User: The target is a 3D domain-containing protein from Eubacterium sp.

Target sequence: MKKDNKTDKFKAKKKSKKKSKKKKQKKLIGNFKITAYCIHGRTASGTTTTANRTIAADPSVLPYGTEVVINGRTYVVEDTGGAIKNNRIDIYMSTYDEAIQWGVKNVDVYYAK

Starting antibody Fv, with heavy (HC) and light (LC) chains each numbered sequentially: VH: QVQLVQSGAEVKKPGSSVKVSCKASGGLFTYFAISWVRQAPGQGLEWMGWINPRLGRENYAQKFQGRVIITADESSNTAYMELNSLKSEDTAVYYCAKIHHDIDEDSDDDVAYYLDIWGQGTMVTVSS VL: DIVLTQTPLSLPVSLGDQASISCRSSQSLLYSDGNTYLHWYLQKPGQSPKLLIYKTSNRASGVPDRFSGSGSGTDFTLKISRVEAEDLGVYFCSQSDDDMVFTFGAGTKLELK

A model of the two together, with the target as the first chain:
């Protein structure tokens, strides 16, 4: 029995809930070891590192231009590096302090689209 | 506070190679780029190249392309500069320096790069 | 390729004099934010260079206010209002591009008459 729902409508929500949940669910890509970097510059794909957008990833796993969600924020694969292979991601952040505070996290990453 | 400590002086013969180390303390090496700059006796400063140790990316001045290899070892917090096929004109003090980038928080496009922390220098003498 | 031309190459002074050092760039150093990014380093005898002025006019930490930098476009100046013995050495102007390619002026030796 589920009362959260259509009759909790507060409840009318239940009728369309399943469809909304299907549209809201992002496709899981996998669990990634995620770090952060703060060295500004031109990315491997020819863009410029930009906070809250740029990540480095292995382009054989996540091609350039792929939009992903990490901890609820959307990022774009724009960069790579020799150490960024397989299920490793490096998030660009504009400052050293922000990058340090991120540390190292293992996080589920989803396609944004 | 970041500090850069370089390996000791070296005397080399023409045709050989030298590998100078640059160890960082007071900061995590993978969070900043390291530049290498040399100074021949009585001369000015000459940029050689840099490394981004996080992404394993390097850039070399055209003059040194093909003779210089800049590397980093994250586990030892150390950068290295190797110069091959040494000649007498390579006699110089070799410096490592931390690249600082000053980003305007309102615009990520505008960045000033400068060398805020320098190692003590490593004298490399090339003589027969 | 940007060339930085410093004048003079040697600047004899007496202690207490005002000193002025010029750096001219072969190309404009004005960035899209309207700022100019020329830097000055001081190398005292037997020491490594140390950052003195960054972004044309900002003093690095610990640099006394008798040092000032100015300029725009292609013409830049470093001034010392009253030379002290600790100010003796070689002054280098420097710039970098967006790919962190650095160039230096030939240096100006500030020395006692």
């Amino acid at each position: 029995m589920k009362k959260d729902n259509k009759t909790d409508k507060f409840k009318a929500k239940k009728k369309s809930k399943k469809k909304s949940k299907k549209k809201k669910q992002k496709k899981l890509i996998g669990n990634f070891k995620i770090t952060a970097y703060c060295i500004h510059g031109r990315t491997a794909s020819g863009t410029t590192t930009t906070a809250n957008r740029t990540i480095a990833a292995d382009p054989s796993v996540l091609p350039y231009g792929t939009e992903v969600v990490i901890n609820g924020r959307t990022y774009v694969v724009e960069d790579t590096g020799g150490a960024i292979k397989n299920n490793r991601i490096d998030i660009y952040m504009s400052t050293y302090d922000e990058a340090i505070q991120w540390g190292v996290k293992n996080v589920d990453v989803y396609y944004a689209k | 506070q970041v500090q850069l400590v370089q390996s000791g002086a070296e005397v080399k013969k023409p045709g050989s190679s030298v590998k100078v180390s640059c160890k960082a303390s007071g900061g995590l090496f993978t969070y900043f780029a390291i530049s290498w700059v040399r100074q021949a006796p009585g001369q000015g400063l000459e940029w050689m190249g840099w490394i981004n140790p996080r992404l394993g990316r390097e850039n070399y001045a055209q003059k040194f392309q093909g003779r210089v290899i800049i590397t980093a070892d994250e586990s030892s917090n150390t950068a290295y500069m190797e110069l091959n096929s040494l000649k007498s004109e390579d006699t110089a003090v070799y410096y490592c320096a931390k690249i600082h980038h000053d980003i305007d928080e309102d615009s990520d496009d505008d960045v000033a790069y400068y060398l805020d922390i320098w190692g003590q220098g490593t004298m490399v003498t090339v003589s027969s | 390729d940007i060339v930085l031309t410093q004048t003079p190459l040697s600047l004899p002074v007496s202690l207490g004099d005002q000193a002025s050092i010029s750096c001219r760039s072969s190309q404009s150093l004005l960035y899209s934010d309207g700022n100019t990014y020329l830097h000055w380093y001081l190398q005292k005898p037997g020491q490594s260079p140390k950052l003195l002025i960054y972004k044309t006019s900002n003093r690095a930490s610990g640099v006394p206010d008798r040092f000032s930098g100015s300029g725009s476009g292609t013409d830049f100046t470093l001034k010392i209002s009253r030379v002290e013995a600790e100010d003796l050495g070689v002054y280098f102007c420097s710039q970098s591009d967006d790919d962190m390619v650095f160039t230096f002026g030939a240096g100006t030796k500030l020395e006692l008459k």

Reply: All structures here are modelled, and every effect on binding is calculated rather than measured.

User: The first variant combines HC D108Y and V111T. HC Asp108 packs on target Thr50 and hydrogen-bonds to the Ala51 backbone, while HC Val111 rests on target His40. What happens?

Reply: The pair is predicted to impair binding. No reliable pose emerges, so the effects of the bulkier ring and the added hydroxyl cannot be separated. The starting design remains the template.

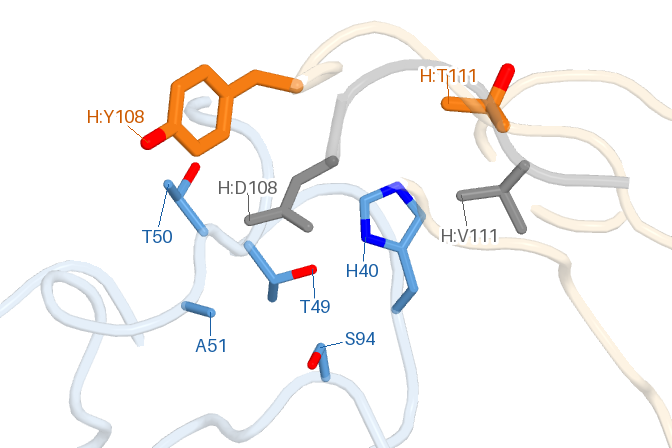
HC D108Y and V111T near target His40, Thr50 and Ala51, with old side chains gray, new ones orange and target residues blue. In every panel, a dashed line is a polar contact in that particular model; only those that persist from model to model count as bonds in the text.

User: What about HC R54V with LC M100N? HC Arg54 forms a salt bridge with target Asp90, hydrogen-bonds to the Ala36 backbone and packs on Tyr37, close to the like-charged Arg88. LC Met100 grazes target His40.

Reply: The predicted loss is large, and the placement becomes uncertain. Valine lacks arginine's reach and charge, a plausible cause, though the LC substitution may contribute.

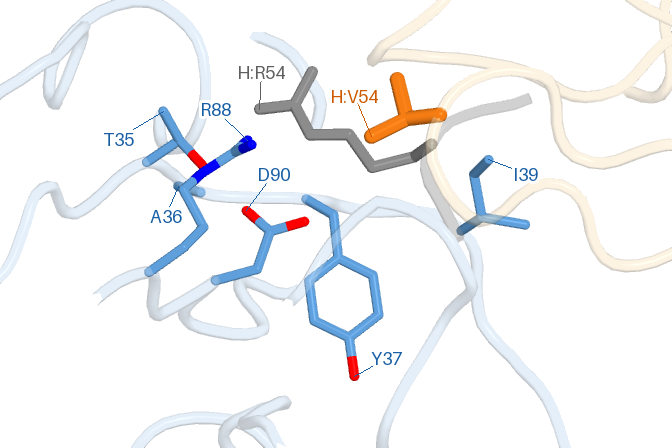
HC R54V overlaid on the template's pose, near target Ala36, Tyr37, Arg88 and Asp90.

User: Next are HC H101S and D109N, in CDR-H3. HC His101 hydrogen-bonds to the target's Cys38 backbone and packs on Ile39 and His40. HC Asp109 only brushes target Thr48.

Reply: The modelled interface improves, making this the template. The pose shifts: HC Ser101 packs only on target Ile39, HC Asn109 has no lasting contact, and HC Tyr113 trades a hydrogen bond to target His40 for packing. These contacts do not explain the gain.

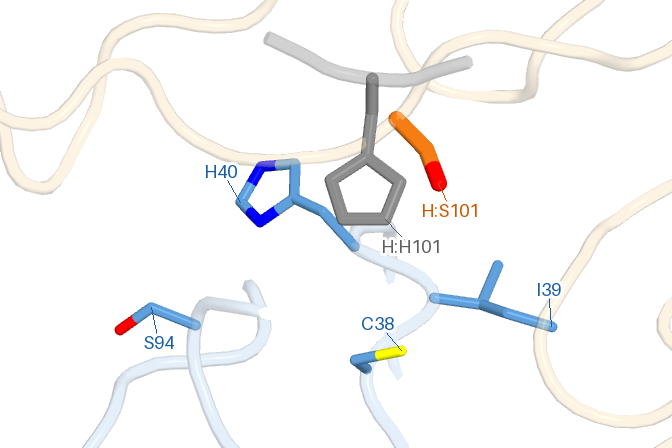
HC H101S beside target Cys38, Ile39 and His40.

User: How do HC Y31H and F32I fare? In CDR-H1, Tyr31 lies against target Cys38, Tyr96, Ala99 and Ile100, and Phe32 against target Tyr96.

Reply: They are predicted to be severely damaging. The model cannot settle on a pose, perhaps because smaller side chains cover this hydrophobic patch poorly.

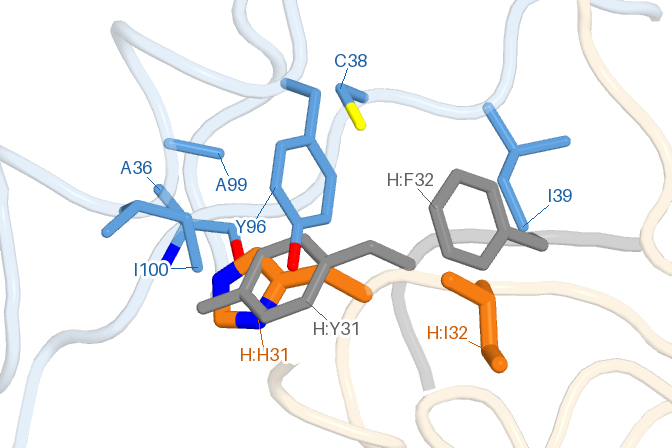
HC Y31H and F32I with target Cys38, Tyr96, Ala99 and Ile100.

User: And HC R54V alone? The arginine still engages target Ala36, Tyr37 and Asp90.

Reply: The modelled interaction gets weaker, with no dependable docking. This substitution is enough to cause a loss, suggesting that the polar contacts of HC Arg54 outweigh any repulsion from target Arg88.

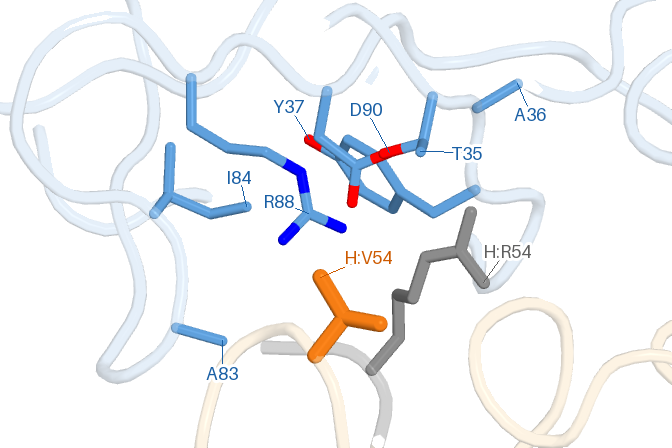
HC R54V near target Ala36, Tyr37, Arg88 and Asp90.

User: Take HC F32D with S101G, where the phenylalanine packs on target Tyr96 and the serine on target Ile39.

Reply: The modelled interface deteriorates sharply, and the arrangement is unresolved. Aspartate puts a charge where a ring was, and glycine may loosen CDR-H3. Either could be responsible.

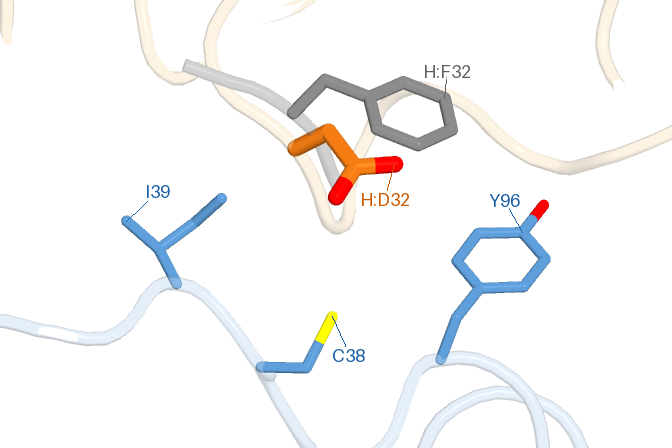
HC F32D with target Cys38, Ile39 and Tyr96.

User: What of HC A33P and N52I? HC Ala33 just reaches target Ile39, and HC Asn52 packs against it.

Reply: They are predicted to be tolerated, with essentially no change, and the template stays. Both new residues pack on target Ile39, and HC Ile103 gains contact with target Ser94. Nonpolar groups seem acceptable here, though opposing effects could be cancelling.

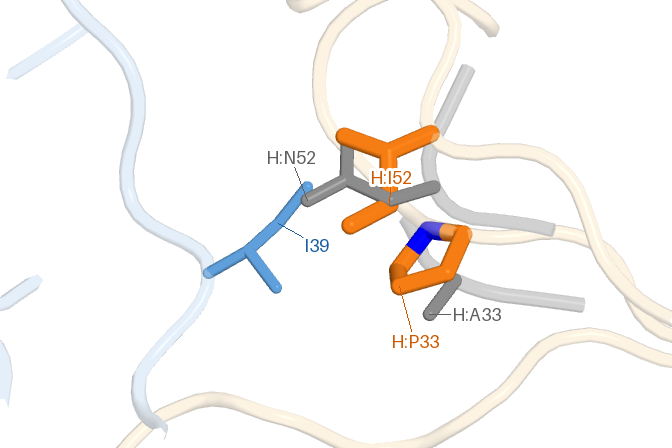
HC N52I and A33P around target Ile39.

User: Now HC F32D is paired with LC D98E. HC Phe32 contacts target Tyr96, and LC Asp98 makes a salt bridge with target Arg42.

Reply: This is predicted to impair binding greatly, leaving no trustworthy pose. Glutamate keeps the negative charge, so suspicion falls on F32D, shared with the earlier loss, although it is never tested alone.

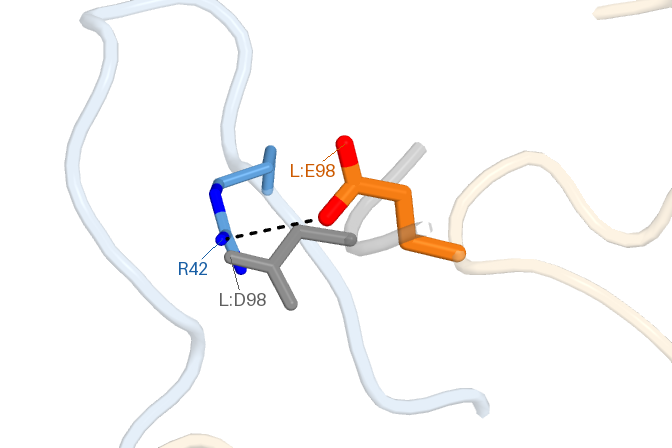
LC D98E beside target Arg42.

User: How about HC L28S and N52S? HC Leu28 packs on target Ile100 and makes a backbone hydrogen bond to Tyr96. HC Asn52 meets target Ile39.

Reply: The result is a predicted loss. The serines only skim target Tyr96 and Ile39, respectively, and HC Tyr31 loses target Cys38, although HC Ile103 picks up target Ser94. Serine is probably too small and polar for these hydrophobic neighbors.

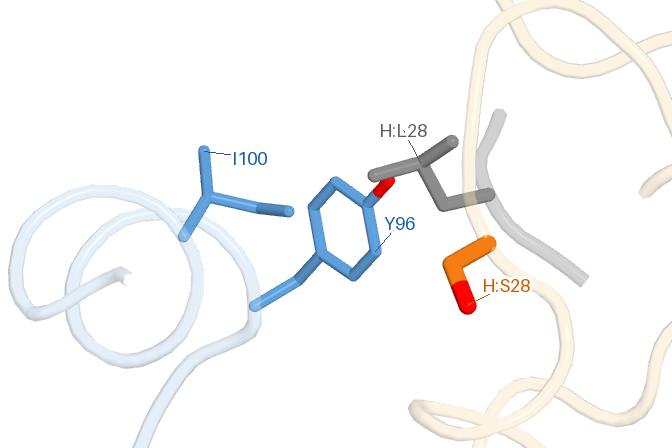
HC L28S with target Tyr96 and Ile100.

User: Consider HC S101D and Y113L. The serine touches target Ile39, while the tyrosine packs on target His40 and hydrogen-bonds to its backbone.

Reply: The modelled interaction gets much weaker, and its geometry is uncertain. Leucine has no hydroxyl to form that bond, and aspartate may be costly to bury beside target Ile39.

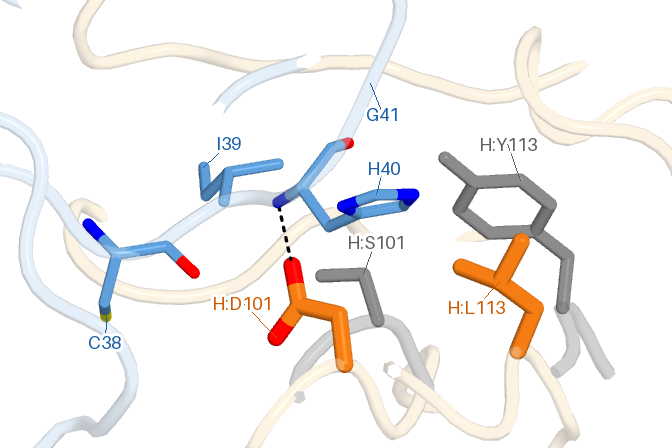
HC S101D and Y113L along target Cys38, Ile39, His40 and Gly41.

User: What do HC R54K and L55I do? HC Arg54 contacts target Ala36, Tyr37 and Asp90. HC Leu55 packs on target Tyr37 and Gly81, and its backbone hydrogen-bonds to that of Gly82.

Reply: Though chemically conservative, they are predicted to be highly damaging. No convincing pose remains. Lysine lacks arginine's flat, hydrogen-bonding guanidinium group, and isoleucine branches nearer the backbone, so CDR-H2 may need more than matching charge and hydrophobicity.

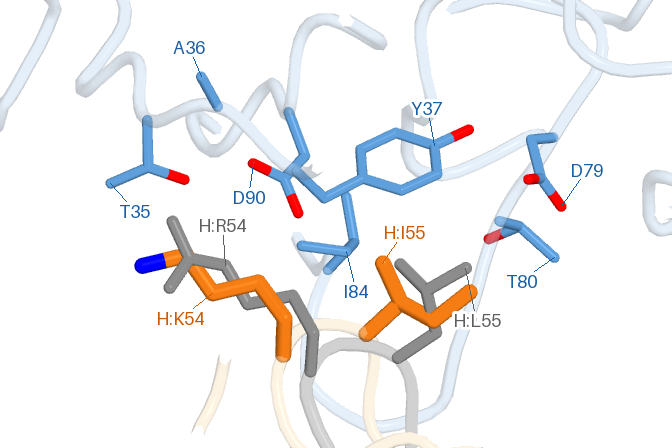
HC L55I and R54K near target Ala36, Tyr37, Thr80 and Asp90.

User: Then come HC T30V and S101Y. The threonine lightly touches target Ile39, and the serine packs on it.

Reply: This variant is predicted to be advantageous and becomes the template. HC Tyr101 packs on target Ile39 and His40 and hydrogen-bonds to the Cys38 and His40 backbones. HC Tyr113 gains a hydrogen bond to target His40, and HC Arg57 reaches target Ala44 and the Arg42 backbone. HC Val30 remains peripheral, so the new ring is the likelier contributor, though it is not isolated.

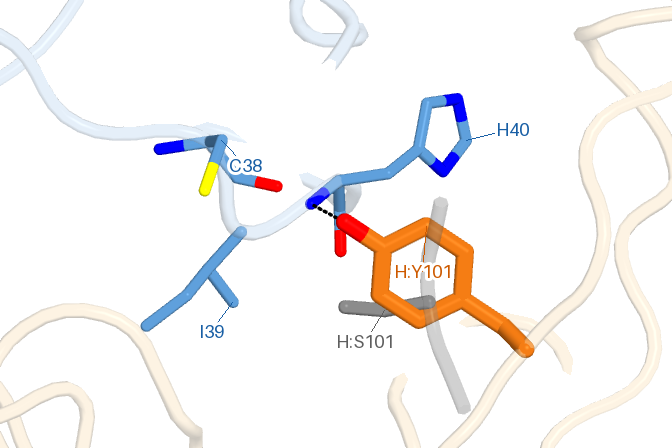
HC S101Y against target Cys38, Ile39 and His40.

User: What follows from HC L28I and F32V? Here the leucine packs on target Ile100, and the phenylalanine grazes target Ile39.

Reply: The modelled interface deteriorates. HC Ile28 leaves target Ile100 and merely brushes Tyr96, while HC Val32 still grazes target Ile39. HC Tyr101 and Tyr113 both lose hydrogen bonds to target His40. Side-chain shape in CDR-H1 may therefore affect how CDR-H3 sits.

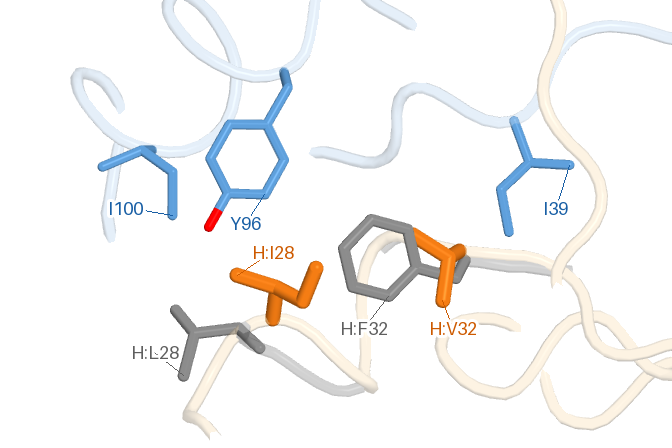
HC L28I and F32V with target Ile39, Tyr96 and Ile100.

User: And HC Y31N with LC D99F? HC Tyr31 covers target Cys38, Tyr96, Ala99 and Ile100, while LC Asp99 lies against target Arg42.

Reply: A large loss is predicted, and the complex cannot be placed reliably. One substitution removes a ring from a hydrophobic patch and the other removes a negative charge beside an arginine, so both are plausible causes.

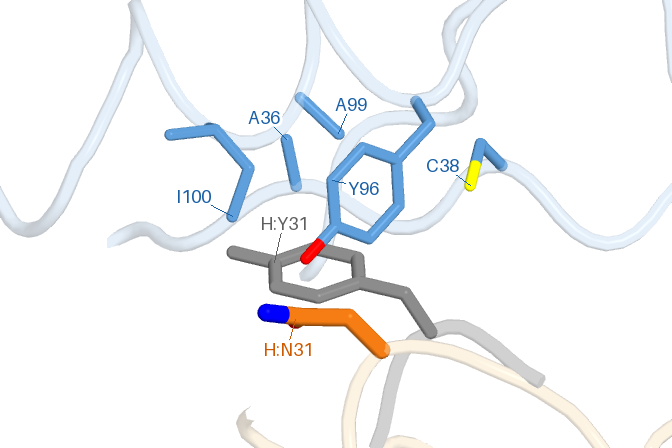
HC Y31N near target Cys38, Tyr96, Ala99 and Ile100.

User: What about HC Y101F alone? The tyrosine packs on target Ile39 and His40 and bonds to the Cys38 and His40 backbones.

Reply: Predicted binding is about the same, and the template keeps tyrosine. HC Phe101 loses the hydrogen bonds but packs on target Cys38, Ile39 and His40, suggesting that the hydroxyl is dispensable when a ring fills this space.

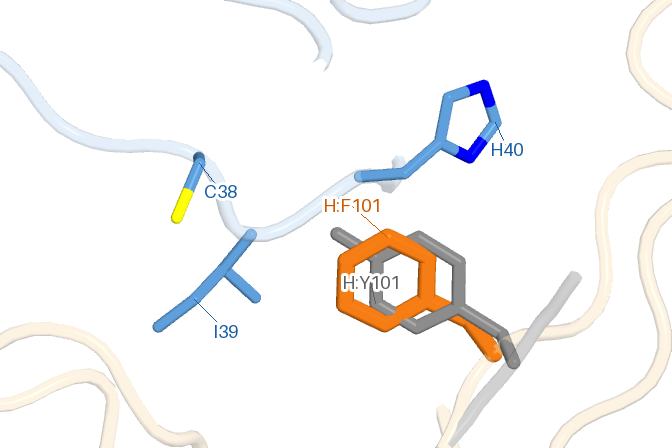
HC Y101F against target Cys38, Ile39 and His40.

User: Next is HC L55F with D108G. HC Leu55 now packs on target Tyr37, Ile84 and Asp90, with backbone hydrogen bonds to Gly82 and Ala83. HC Asp108 has a backbone hydrogen bond to target His40.

Reply: The pair is predicted to impair binding severely. HC Phe55 packs on target Tyr37, Ala56, Thr80, Gly81 and Ile84 but loses the backbone bonds, and HC Gly108 hardly reaches the target. HC Arg54 regains its salt bridge to target Asp90 but loses packing there and on Thr35. The larger ring may displace CDR-H2, though the glycine could also matter.

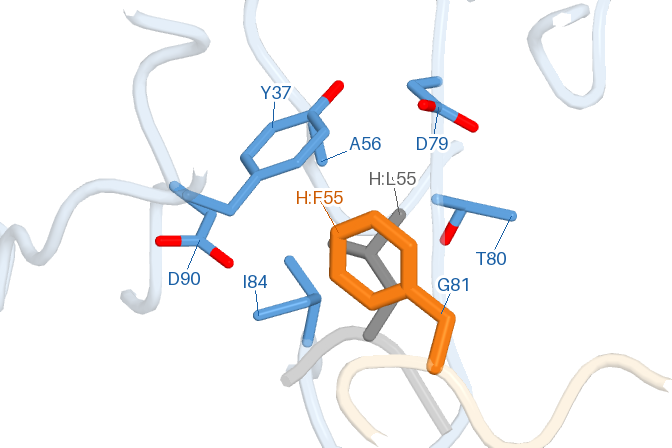
HC L55F among target Tyr37, Ala56, Thr80, Gly81 and Ile84.

User: How does HC N52I fare alone? The asparagine packs on target Ile39.

Reply: The modelled interaction gets stronger, and the substitution is kept. HC Ile52 also packs on target Ile39, probably a better hydrophobic match than an amide. HC Arg57 leaves target Arg42 and Ala44 to bond with the Thr80 backbone, and HC Leu55 loses target Ile84. The earlier neutral result involved both A33P and a different template, so either could explain the difference.

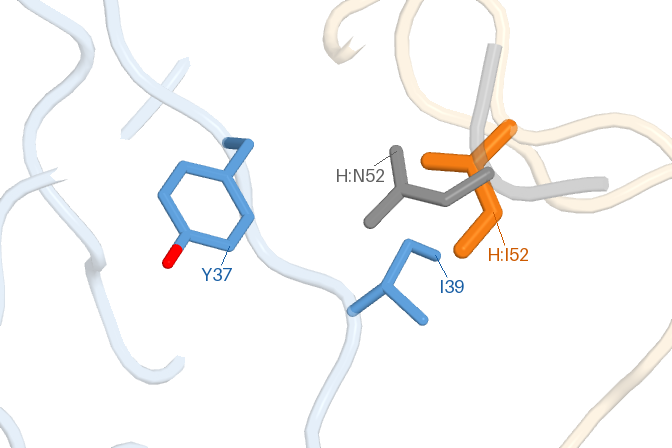
HC N52I beside target Tyr37 and Ile39.

User: Which design is best overall, and what does this target want?

Reply: The best carries HC T30V, N52I, H101Y and D109N, with a confidently modelled interface and a large predicted gain over the start.

Its sequence: VH: QVQLVQSGAEVKKPGSSVKVSCKASGGLFVYFAISWVRQAPGQGLEWMGWIIPRLGRENYAQKFQGRVIITADESSNTAYMELNSLKSEDTAVYYCAKIHYDIDEDSDNDVAYYLDIWGQGTMVTVSS VL: DIVLTQTPLSLPVSLGDQASISCRSSQSLLYSDGNTYLHWYLQKPGQSPKLLIYKTSNRASGVPDRFSGSGSGTDFTLKISRVEAEDLGVYFCSQSDDDMVFTFGAGTKLELK

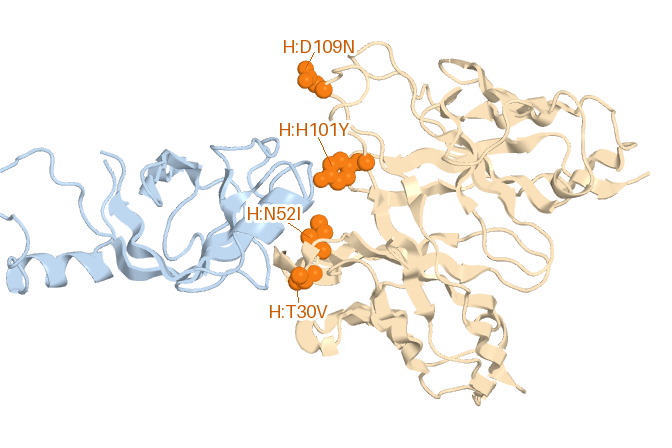
The final complex, with the target pale blue, the binder pale orange and side chains differing from the start as orange spheres.

The predictions favor hydrophobic cover for target Ile39 and His40: isoleucine at HC 52 and tyrosine or phenylalanine at HC 101, with HC Tyr113 bonding to the His40 backbone. HC Leu28, Tyr31 and Phe32 suit the patch formed by target Tyr96, Ala99 and Ile100.

They also favor HC Arg54 reaching target Ala36, Tyr37 and Asp90, and HC Leu55 where CDR-H2 meets the backbone of target Gly82 and Ala83. Salt bridges join HC Arg57 to target Asp79, and LC Asp98 and Asp99 to target Arg42.

The predictions argue against valine at HC 54, reshaping HC 55, and smaller or more polar replacements for the CDR-H1 rings. Apart from R54V, those warnings rest on paired substitutions, so individual blame remains uncertain.